# Shaping a nanobody against Transcription factor E

A tryptophan, the only one in the target's sequence, sits on a β-strand at the site explored here, in company with other aromatic residues and several basic ones. The target is Transcription factor E from Thermoproteota, or possibly one domain of it, and the binder is a nanobody.

Target sequence: MEQLYTFIERLYGPETREVLRILYESGQELTEEQMAEKTGLKFNVIRRALNKLMESGFVIYRKQRDPDTGRLIFYWRVNFENLRPALVARKKAVIEKLRLRLEYERDNIFYTCPTDGLRFTFDEAMEYGMICPRCGSPLEPDERQEQIVSILEEVIQKLEEEIAKEERRG

Starting nanobody: QVQLVQSGGGLVQAGGSLRLSCAASVRVSDLYIAGWYRQAPGKQRELVADIYAYDGPYYADSGKGRFTISRDNAKNTVYLQMNRLKPEDTAVYYCHALSWDDDDDGAWGQGTQVTVSS

Backbone model:
Amino acid sequence: MEQLYTFIERLYGPETREVLRILYESGQELTEEQMAEKTGLKFNVIRRALNKLMESGFVIYRKQRDPDTGRLIFYWRVNFENLRPALVARKKAVIEKLRLRLEYERDNIFYTCPTDGLRFTFDEAMEYGMICPRCGSPLEPDERQEQIVSILEEVIQKLEEEIAKEERRG
Amino acid sequence: QVQLVQSGGGLVQAGGSLRLSCAASVRVSDLYIAGWYRQAPGKQRELVADIYAYDGPYYADSGKGRFTISRDNAKNTVYLQMNRLKPEDTAVYYCHALSWDDDDDGAWGQGTQVTVSS
Repeated sequence: MEQLYTFIERLYGPETREVLRILYESGQELTEEQMAEKTGLKFNVIRRALNKLMESGFVIYRKQRDPDTGRLIFYWRVNFENLRPALVARKKAVIEKLRLRLEYERDNIFYTCPTDGLRFTFDEAMEYGMICPRCGSPLEPDERQEQIVSILEEVIQKLEEEIAKEERRG
Repeated sequence: QVQLVQSGGGLVQAGGSLRLSCAASVRVSDLYIAGWYRQAPGKQRELVADIYAYDGPYYADSGKGRFTISRDNAKNTVYLQMNRLKPEDTAVYYCHALSWDDDDDGAWGQGTQVTVSS
């Protein structure tokens, strides 16, 4: 559970983690109004969180018309049978984006503006005559590239290990 | 703070058609709820049709099979197509919308009269 909450918070933010947590710990369906009461979050925050969780497969709902107002009432719950598959699927999607970024970092040489922090590939820097196009400062070799690559590799490896553990649980 | 401006009402013979329009001040894709209500003289306002962002359209029994709700992103407009109109469809029709950013009951259009003569 802690791994799921940590992952959701990193991916969708702390409010979405809180919505998932209260749904999970309640052990029953909750309405948007009940979640607002339990969390203190505004309705619009809760609705956005629920939409993200539903699109990713972590929550599901049933619906009923309120006989007094005619408005639709949604009853939300955790999609328990899909939690592990959904988590694996989201981790795989994150890995794919990180691998594209890693390829980009490895395939380029970068330069930065010391004044405003803008970052350019070597080809872009050459087009600008090694001068920042925004402020005119001389561009300098980017010294953070190796660190960025190392961090990306470490995060990818960690996610792959997590997926392997989840897929071996049987 | 969503503003809604309605058009398209009027007088029509029974069996005819009308299309009601509701132009929104925000993008239609930014609406969490869009819908149509009506109020006949001496009656309470009632739901006709609505759409939630993550659910399909719903139609009250009074118009099911005859009415279609739709959205046009390019025009920022919500429509109610009403076919095979009956005298009992005579009412003031109101559009309603709630954006994803709103934390209240949403906004209402000004209302448009639909009169169906026999």

Every structure here is a prediction, and effects on binding come from scoring those models rather than from measurement. Residues are numbered sequentially along each chain, not by an antibody scheme. Each candidate applies one or more swaps to the running best, initially the starting nanobody, and is compared with it.

## 1. Y58R

Binder Y58, in CDR2, lies against target R65. With arginine in its place, the modelled interaction gets much weaker, and the complex has no reliable pose. Putting a positive charge beside another arginine, while removing the ring that rested on it, is a plausible cause.

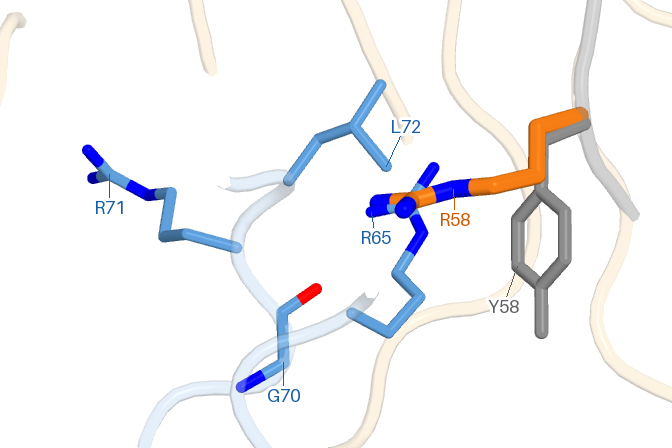
Y58R, laid onto the earlier pose, near target R65, G70, R71 and L72, with the old side chain gray, the new one orange and target residues blue. Throughout, dashed lines are the polar contacts of just the one model drawn; some don't hold up in repeat predictions, and the text doesn't count them.

## 2. D50H/D105Q

Binder D50 in CDR2 forms a salt bridge with target R65, and the backbone of D105 in CDR3 hydrogen-bonds to target R71. The pair of swaps is expected to hurt, and the binder's placement becomes uncertain. Both remove negative charge near arginines, but their effects cannot be separated.

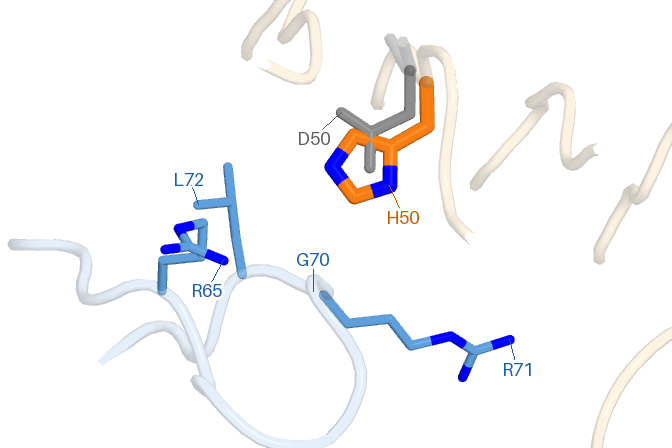
D50H with target R65, G70, R71 and L72.

## 3. D55W

In CDR2, binder D55 rests against target K63 and pairs with its charge. Tryptophan here is predicted to be very harmful. No trustworthy pose emerges, though a bulky neutral ring cannot make that salt bridge and may crowd the strand.

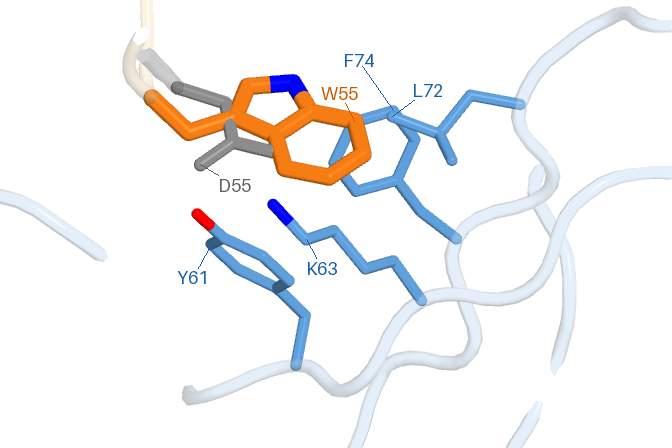
D55W, superimposed on the earlier pose, beside target Y61, K63, L72 and F74.

## 4. Y52M/L98M

Binder Y52 in CDR2 hydrogen-bonds to the backbone of target L72 and packs against L72 and F74, while L98 in CDR3 only grazes target R47. This candidate is inferior by the score, with an unresolved binding mode. Losing the more involved tyrosine is the likelier cause, although neither swap is isolated.

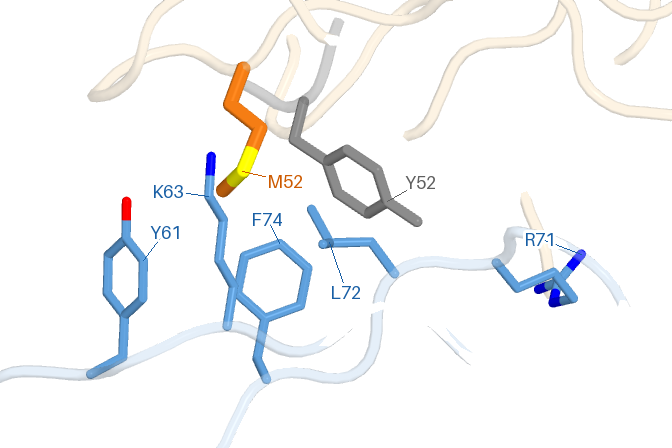
Y52M among target Y61, K63, R71, L72 and F74.

## 5. D102Y

Binder D102, in CDR3, makes only glancing contact with target N44 and R47. Tyrosine is computed to be unfavorable and leaves the pose in doubt. Such marginal contacts do not explain the loss, though the aspartate's charge might matter near this basic helix.

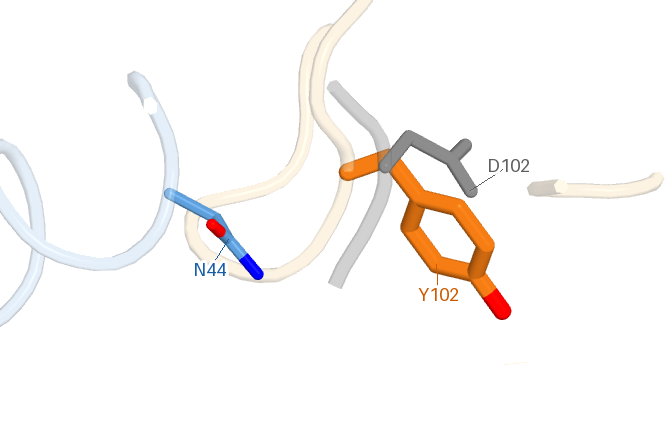
D102Y next to target N44.

## 6. D55G/D105V

These swaps replace binder D55, the salt-bridge partner of target K63, and D105, whose backbone bonds to target R71. The modelled interaction weakens sharply, and the binder cannot be placed with confidence. Glycine and tryptophan at 55 both accompany large losses, which points to the missing carboxylate more than to size, but the valine may contribute.

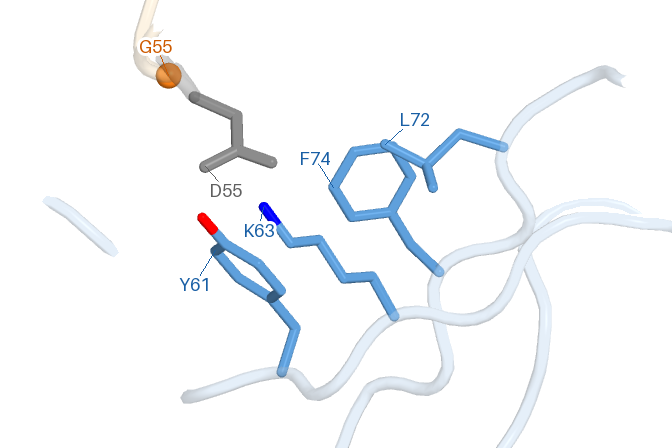
D55G, overlaid on the earlier pose, with target Y61, K63, L72 and F74.

## 7. D103W

Binder D103 in CDR3 touches target K42 and F43 and hydrogen-bonds to the backbone of F43 and N44. Tryptophan is expected to hurt, and the model offers no dependable arrangement. Small polar side chains often accept hydrogen bonds from exposed amides at the start of a helix, a job tryptophan cannot do.

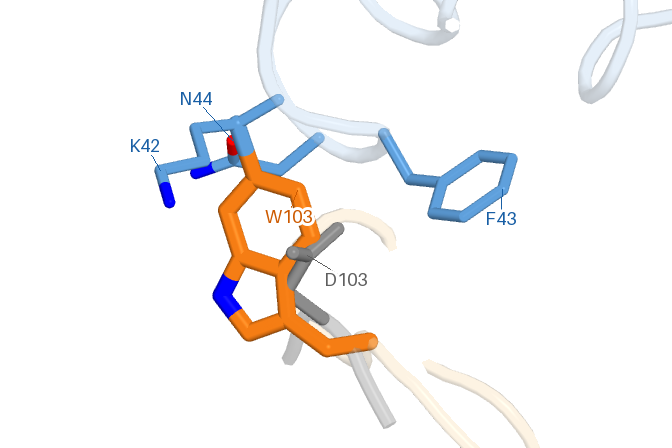
D103W beside target K42, F43 and N44.

## 8. D103N

Here binder D103, with its bonds to the target's F43 and N44 backbone, becomes asparagine. The swap is predicted to be harmless but brings no gain, so it is not kept. N103 preserves those bonds, packs against target K42 and N44, and adds a hydrogen bond to N44. Shape and hydrogen bonding seem to matter more here than charge.

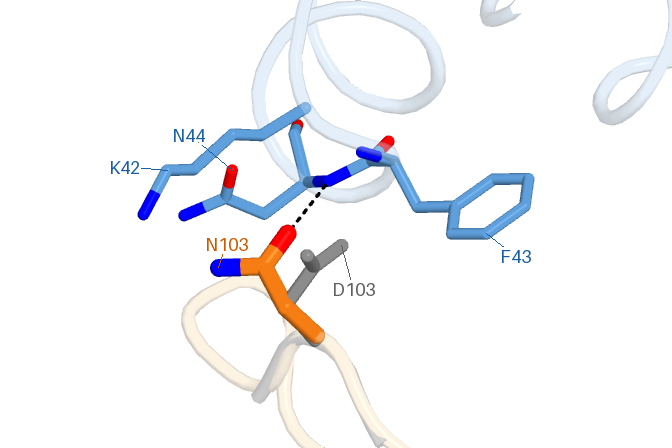
D103N with target K42, F43 and N44.

## 9. Y52F

This swap removes only the hydroxyl of binder Y52, the residue that packs on target L72 and F74 and bonds to the L72 backbone. The result is inferior by the score, and its pose is unreliable. Since the ring remains, the hydrogen bond is probably what is missed.

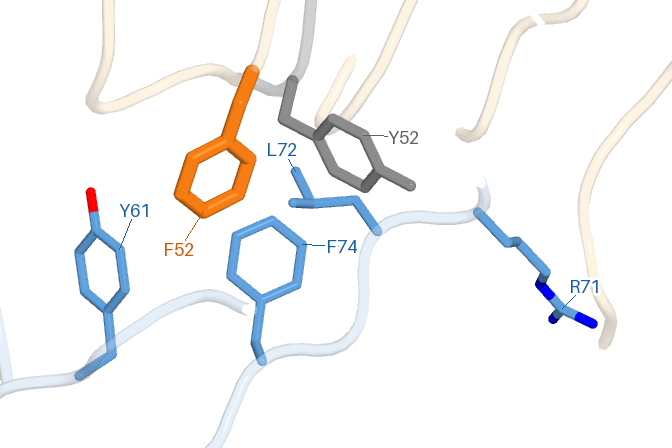
Y52F near target Y61, R71, L72 and F74.

## 10. Y32I/D105T

Binder Y32 in CDR1 hydrogen-bonds to target E32 and leans on target R47, while binder D105 meets target R71 through its backbone. Together the swaps are computed to be unfavorable, and no clear pose results. Isoleucine cannot replace the tyrosine's hydrogen bond, but the threonine may share the blame.

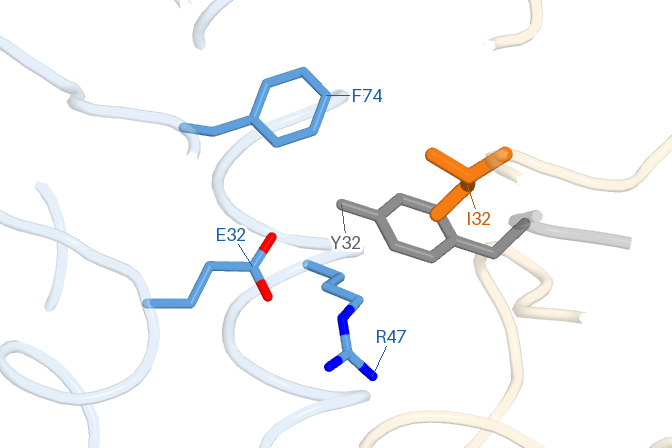
Y32I with target E32, R47 and F74.

## 11. L98E/W100Y

In CDR3, binder L98 just brushes target R47, and W100 lies against target R47, R48 and N51. The modelled interaction gets stronger, making this candidate the running best. E98 forms a salt bridge with target R71, and Y100 keeps the packing on R47 and R48 but not N51. The new charge pair is an attractive explanation, although the swaps are tested only together.

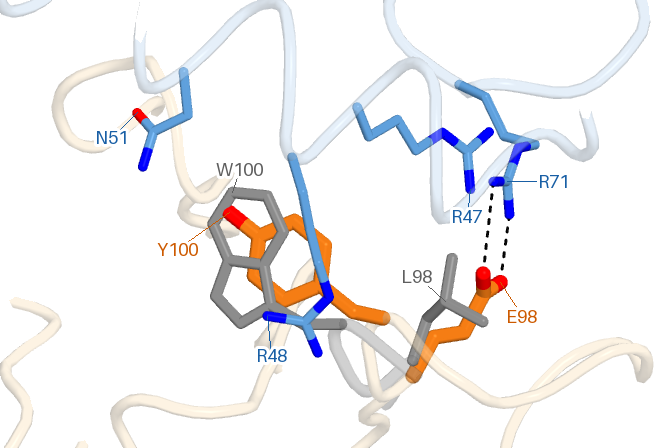
L98E and W100Y with target R47, R48, N51 and R71.

## 12. Y52V

Binder Y52, still bonded to the target's L72 backbone and resting on L72 and F74, now becomes valine. This is predicted to be strongly harmful, with no credible placement of the binder. Valine lacks both the hydroxyl and the ring's reach, which may explain why the loss exceeds the earlier one with phenylalanine.

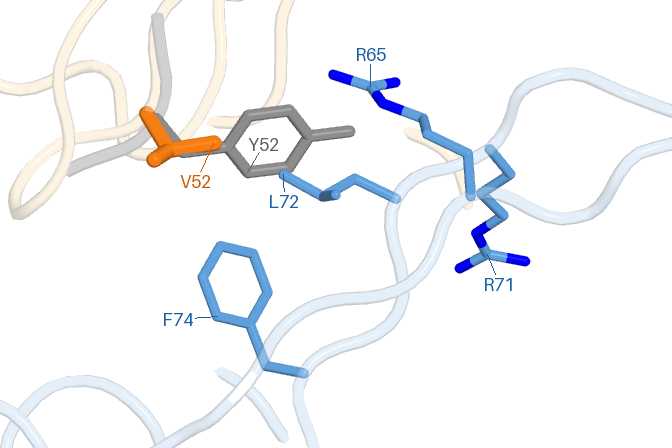
Y52V beside target R65, R71, L72 and F74.

## 13. Y54W

In the running best, binder Y54 of CDR2 hydrogen-bonds to target E32 and packs against target R47, N51, M54, F74 and W76, while its backbone bonds to target Y61. Tryptophan is superior by the score and is carried forward.

W54 gives up the hydrogen bond to E32 but keeps the other contacts and extends its packing to E32 and Y61. The larger ring probably fills this hollow between helices and strands more fully. CDR3 adjusts too: binder Y100 gains contacts with target N44 and R47, binder D102 meets target F43, and binder D101 loses its salt bridge to target R48.

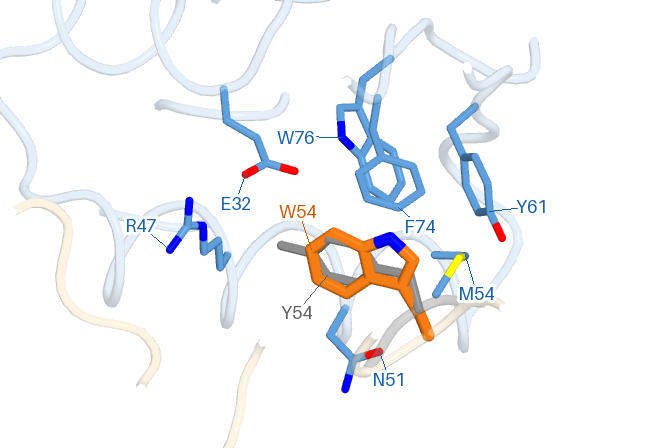
Y54W surrounded by target E32, R47, N51, M54, Y61, F74 and W76.

## 14. I33E

Binder I33, in CDR1, is at the very edge of contact with target R71. Glutamate is expected to help, and it joins the running best. E33 itself hardly reaches R71 either, but binder H96 now packs on that arginine and binder E98 pairs with target R47, while binder D102 leaves target F43. The benefit may be indirect, through loop rearrangement or added negative charge near a basic surface.

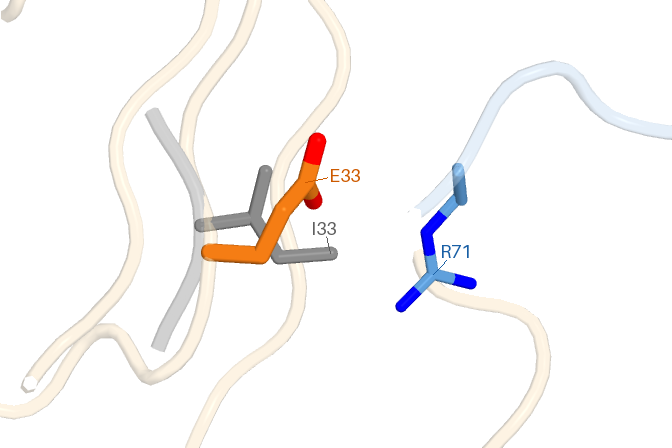
I33E near target R71.

## 15. W54Y

This swap restores tyrosine in place of binder W54, which spans target E32, R47, N51, M54, Y61, F74 and W76. The modelled interaction gets weaker, so tryptophan stays. Y54 keeps the backbone bond to Y61 but no longer packs on E32, R47 or Y61, and a salt bridge gained between binder D105 and target R71 does not compensate. The reversal supports the idea that this hollow suits the larger ring.

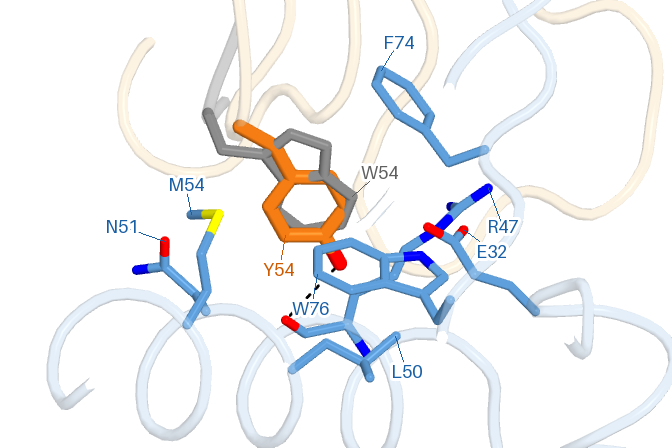
W54Y with target E32, R47, L50, N51, M54, F74 and W76.

## 16. Y52F/Y58W

Binder Y52 holds its backbone bond to target L72 and its packing on L72 and F74, whereas Y58 now only skims target R65. The combination is computed to be highly unfavorable. F52 retains the packing without the hydrogen bond, W58 lies against R65, and binder H96 loses target R71. The missing hydroxyl fits the earlier Y52F result, but W58 could add to the cost.

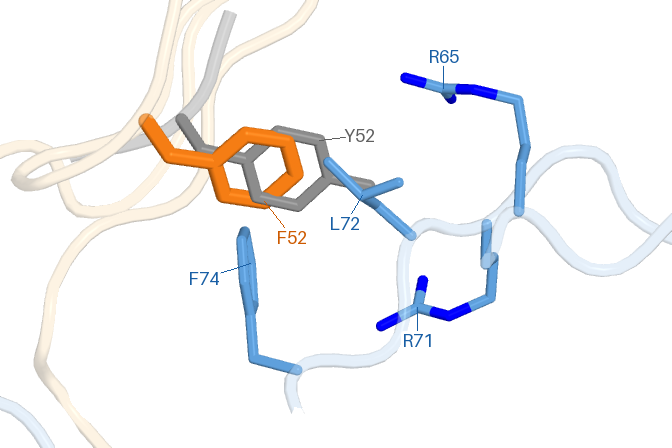
Y52F with target R65, R71, L72 and F74.

## 17. Y32E

Binder Y32 hydrogen-bonds to target E32 and by now packs against target E32, R47 and F74. Glutamate is expected to hurt badly, and the pose becomes indeterminate. The swap removes the ring and probably sets like charges face to face, so an acid's value appears to depend on its immediate neighbors.

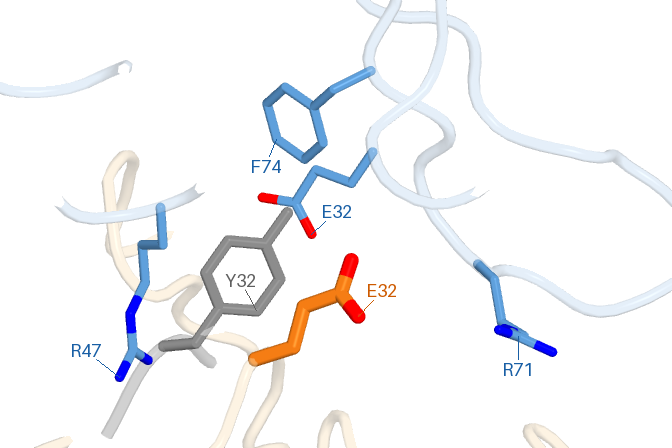
Y32E near target E32, R47, R71 and F74.

## 18. Y100T

Binder Y100 packs against target R47 and R48, and its backbone hydrogen-bonds to the backbone of target N44. Threonine leaves the score about level, and the running best keeps tyrosine. T100 retains that bond, packs on N44 and bonds to R47 through its backbone. Elsewhere, binder E33 settles against target R71 and binder W54 loses target N51. Main-chain contacts may make a ring dispensable here.

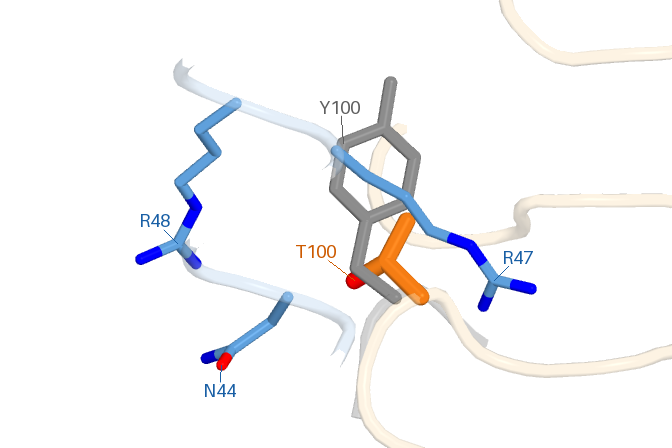
Y100T beside target N44, R47 and R48.

## What this target wants from a binder

The best design overall is candidate 14, carrying I33E/Y54W/L98E/W100Y. It is predicted to bind far better than the starting nanobody, with moderate confidence in the modelled interface.

Final nanobody: QVQLVQSGGGLVQAGGSLRLSCAASVRVSDLYEAGWYRQAPGKQRELVADIYAWDGPYYADSGKGRFTISRDNAKNTVYLQMNRLKPEDTAVYYCHAESYDDDDDGAWGQGTQVTVSS

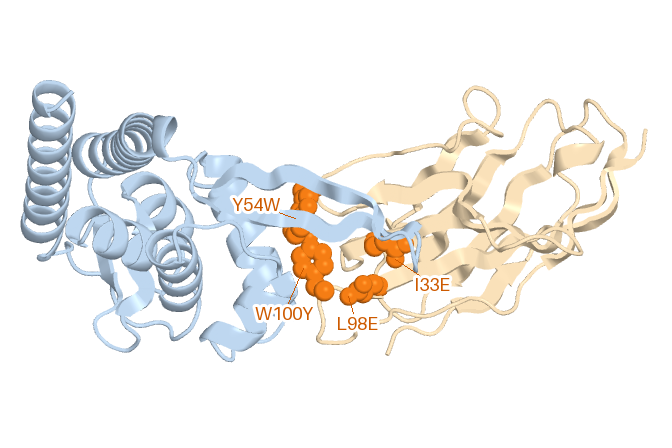
The whole final complex, with the target pale blue, the binder pale orange and side chains that differ from the start as orange spheres.

The predictions favor an aromatic core drawn from CDR1 and CDR2. Binder position 54 prefers tryptophan, spread across the hollow around target M54, Y61, F74 and W76. Position 52 calls for tyrosine, whose hydroxyl can reach the target's L72 backbone, and tyrosine at 32 suits the spot between target E32, R47 and F74.

Around that core, the models favor acids facing the target's basic residues: binder D55 at K63, D50 at R65, E98 at R47 and E33 near R71. The evidence for D50 and E98 comes only from paired swaps. There is more freedom at binder position 100, where threonine matches tyrosine, and at 103, where asparagine matches aspartate in the starting design.

The predictions argue against placing like charges together, as with arginine at binder position 58 or glutamate at 32. They also disfavor removing the hydroxyl at 52 and replacing the aspartates at 55, 102 or 103 with bulky aromatic rings.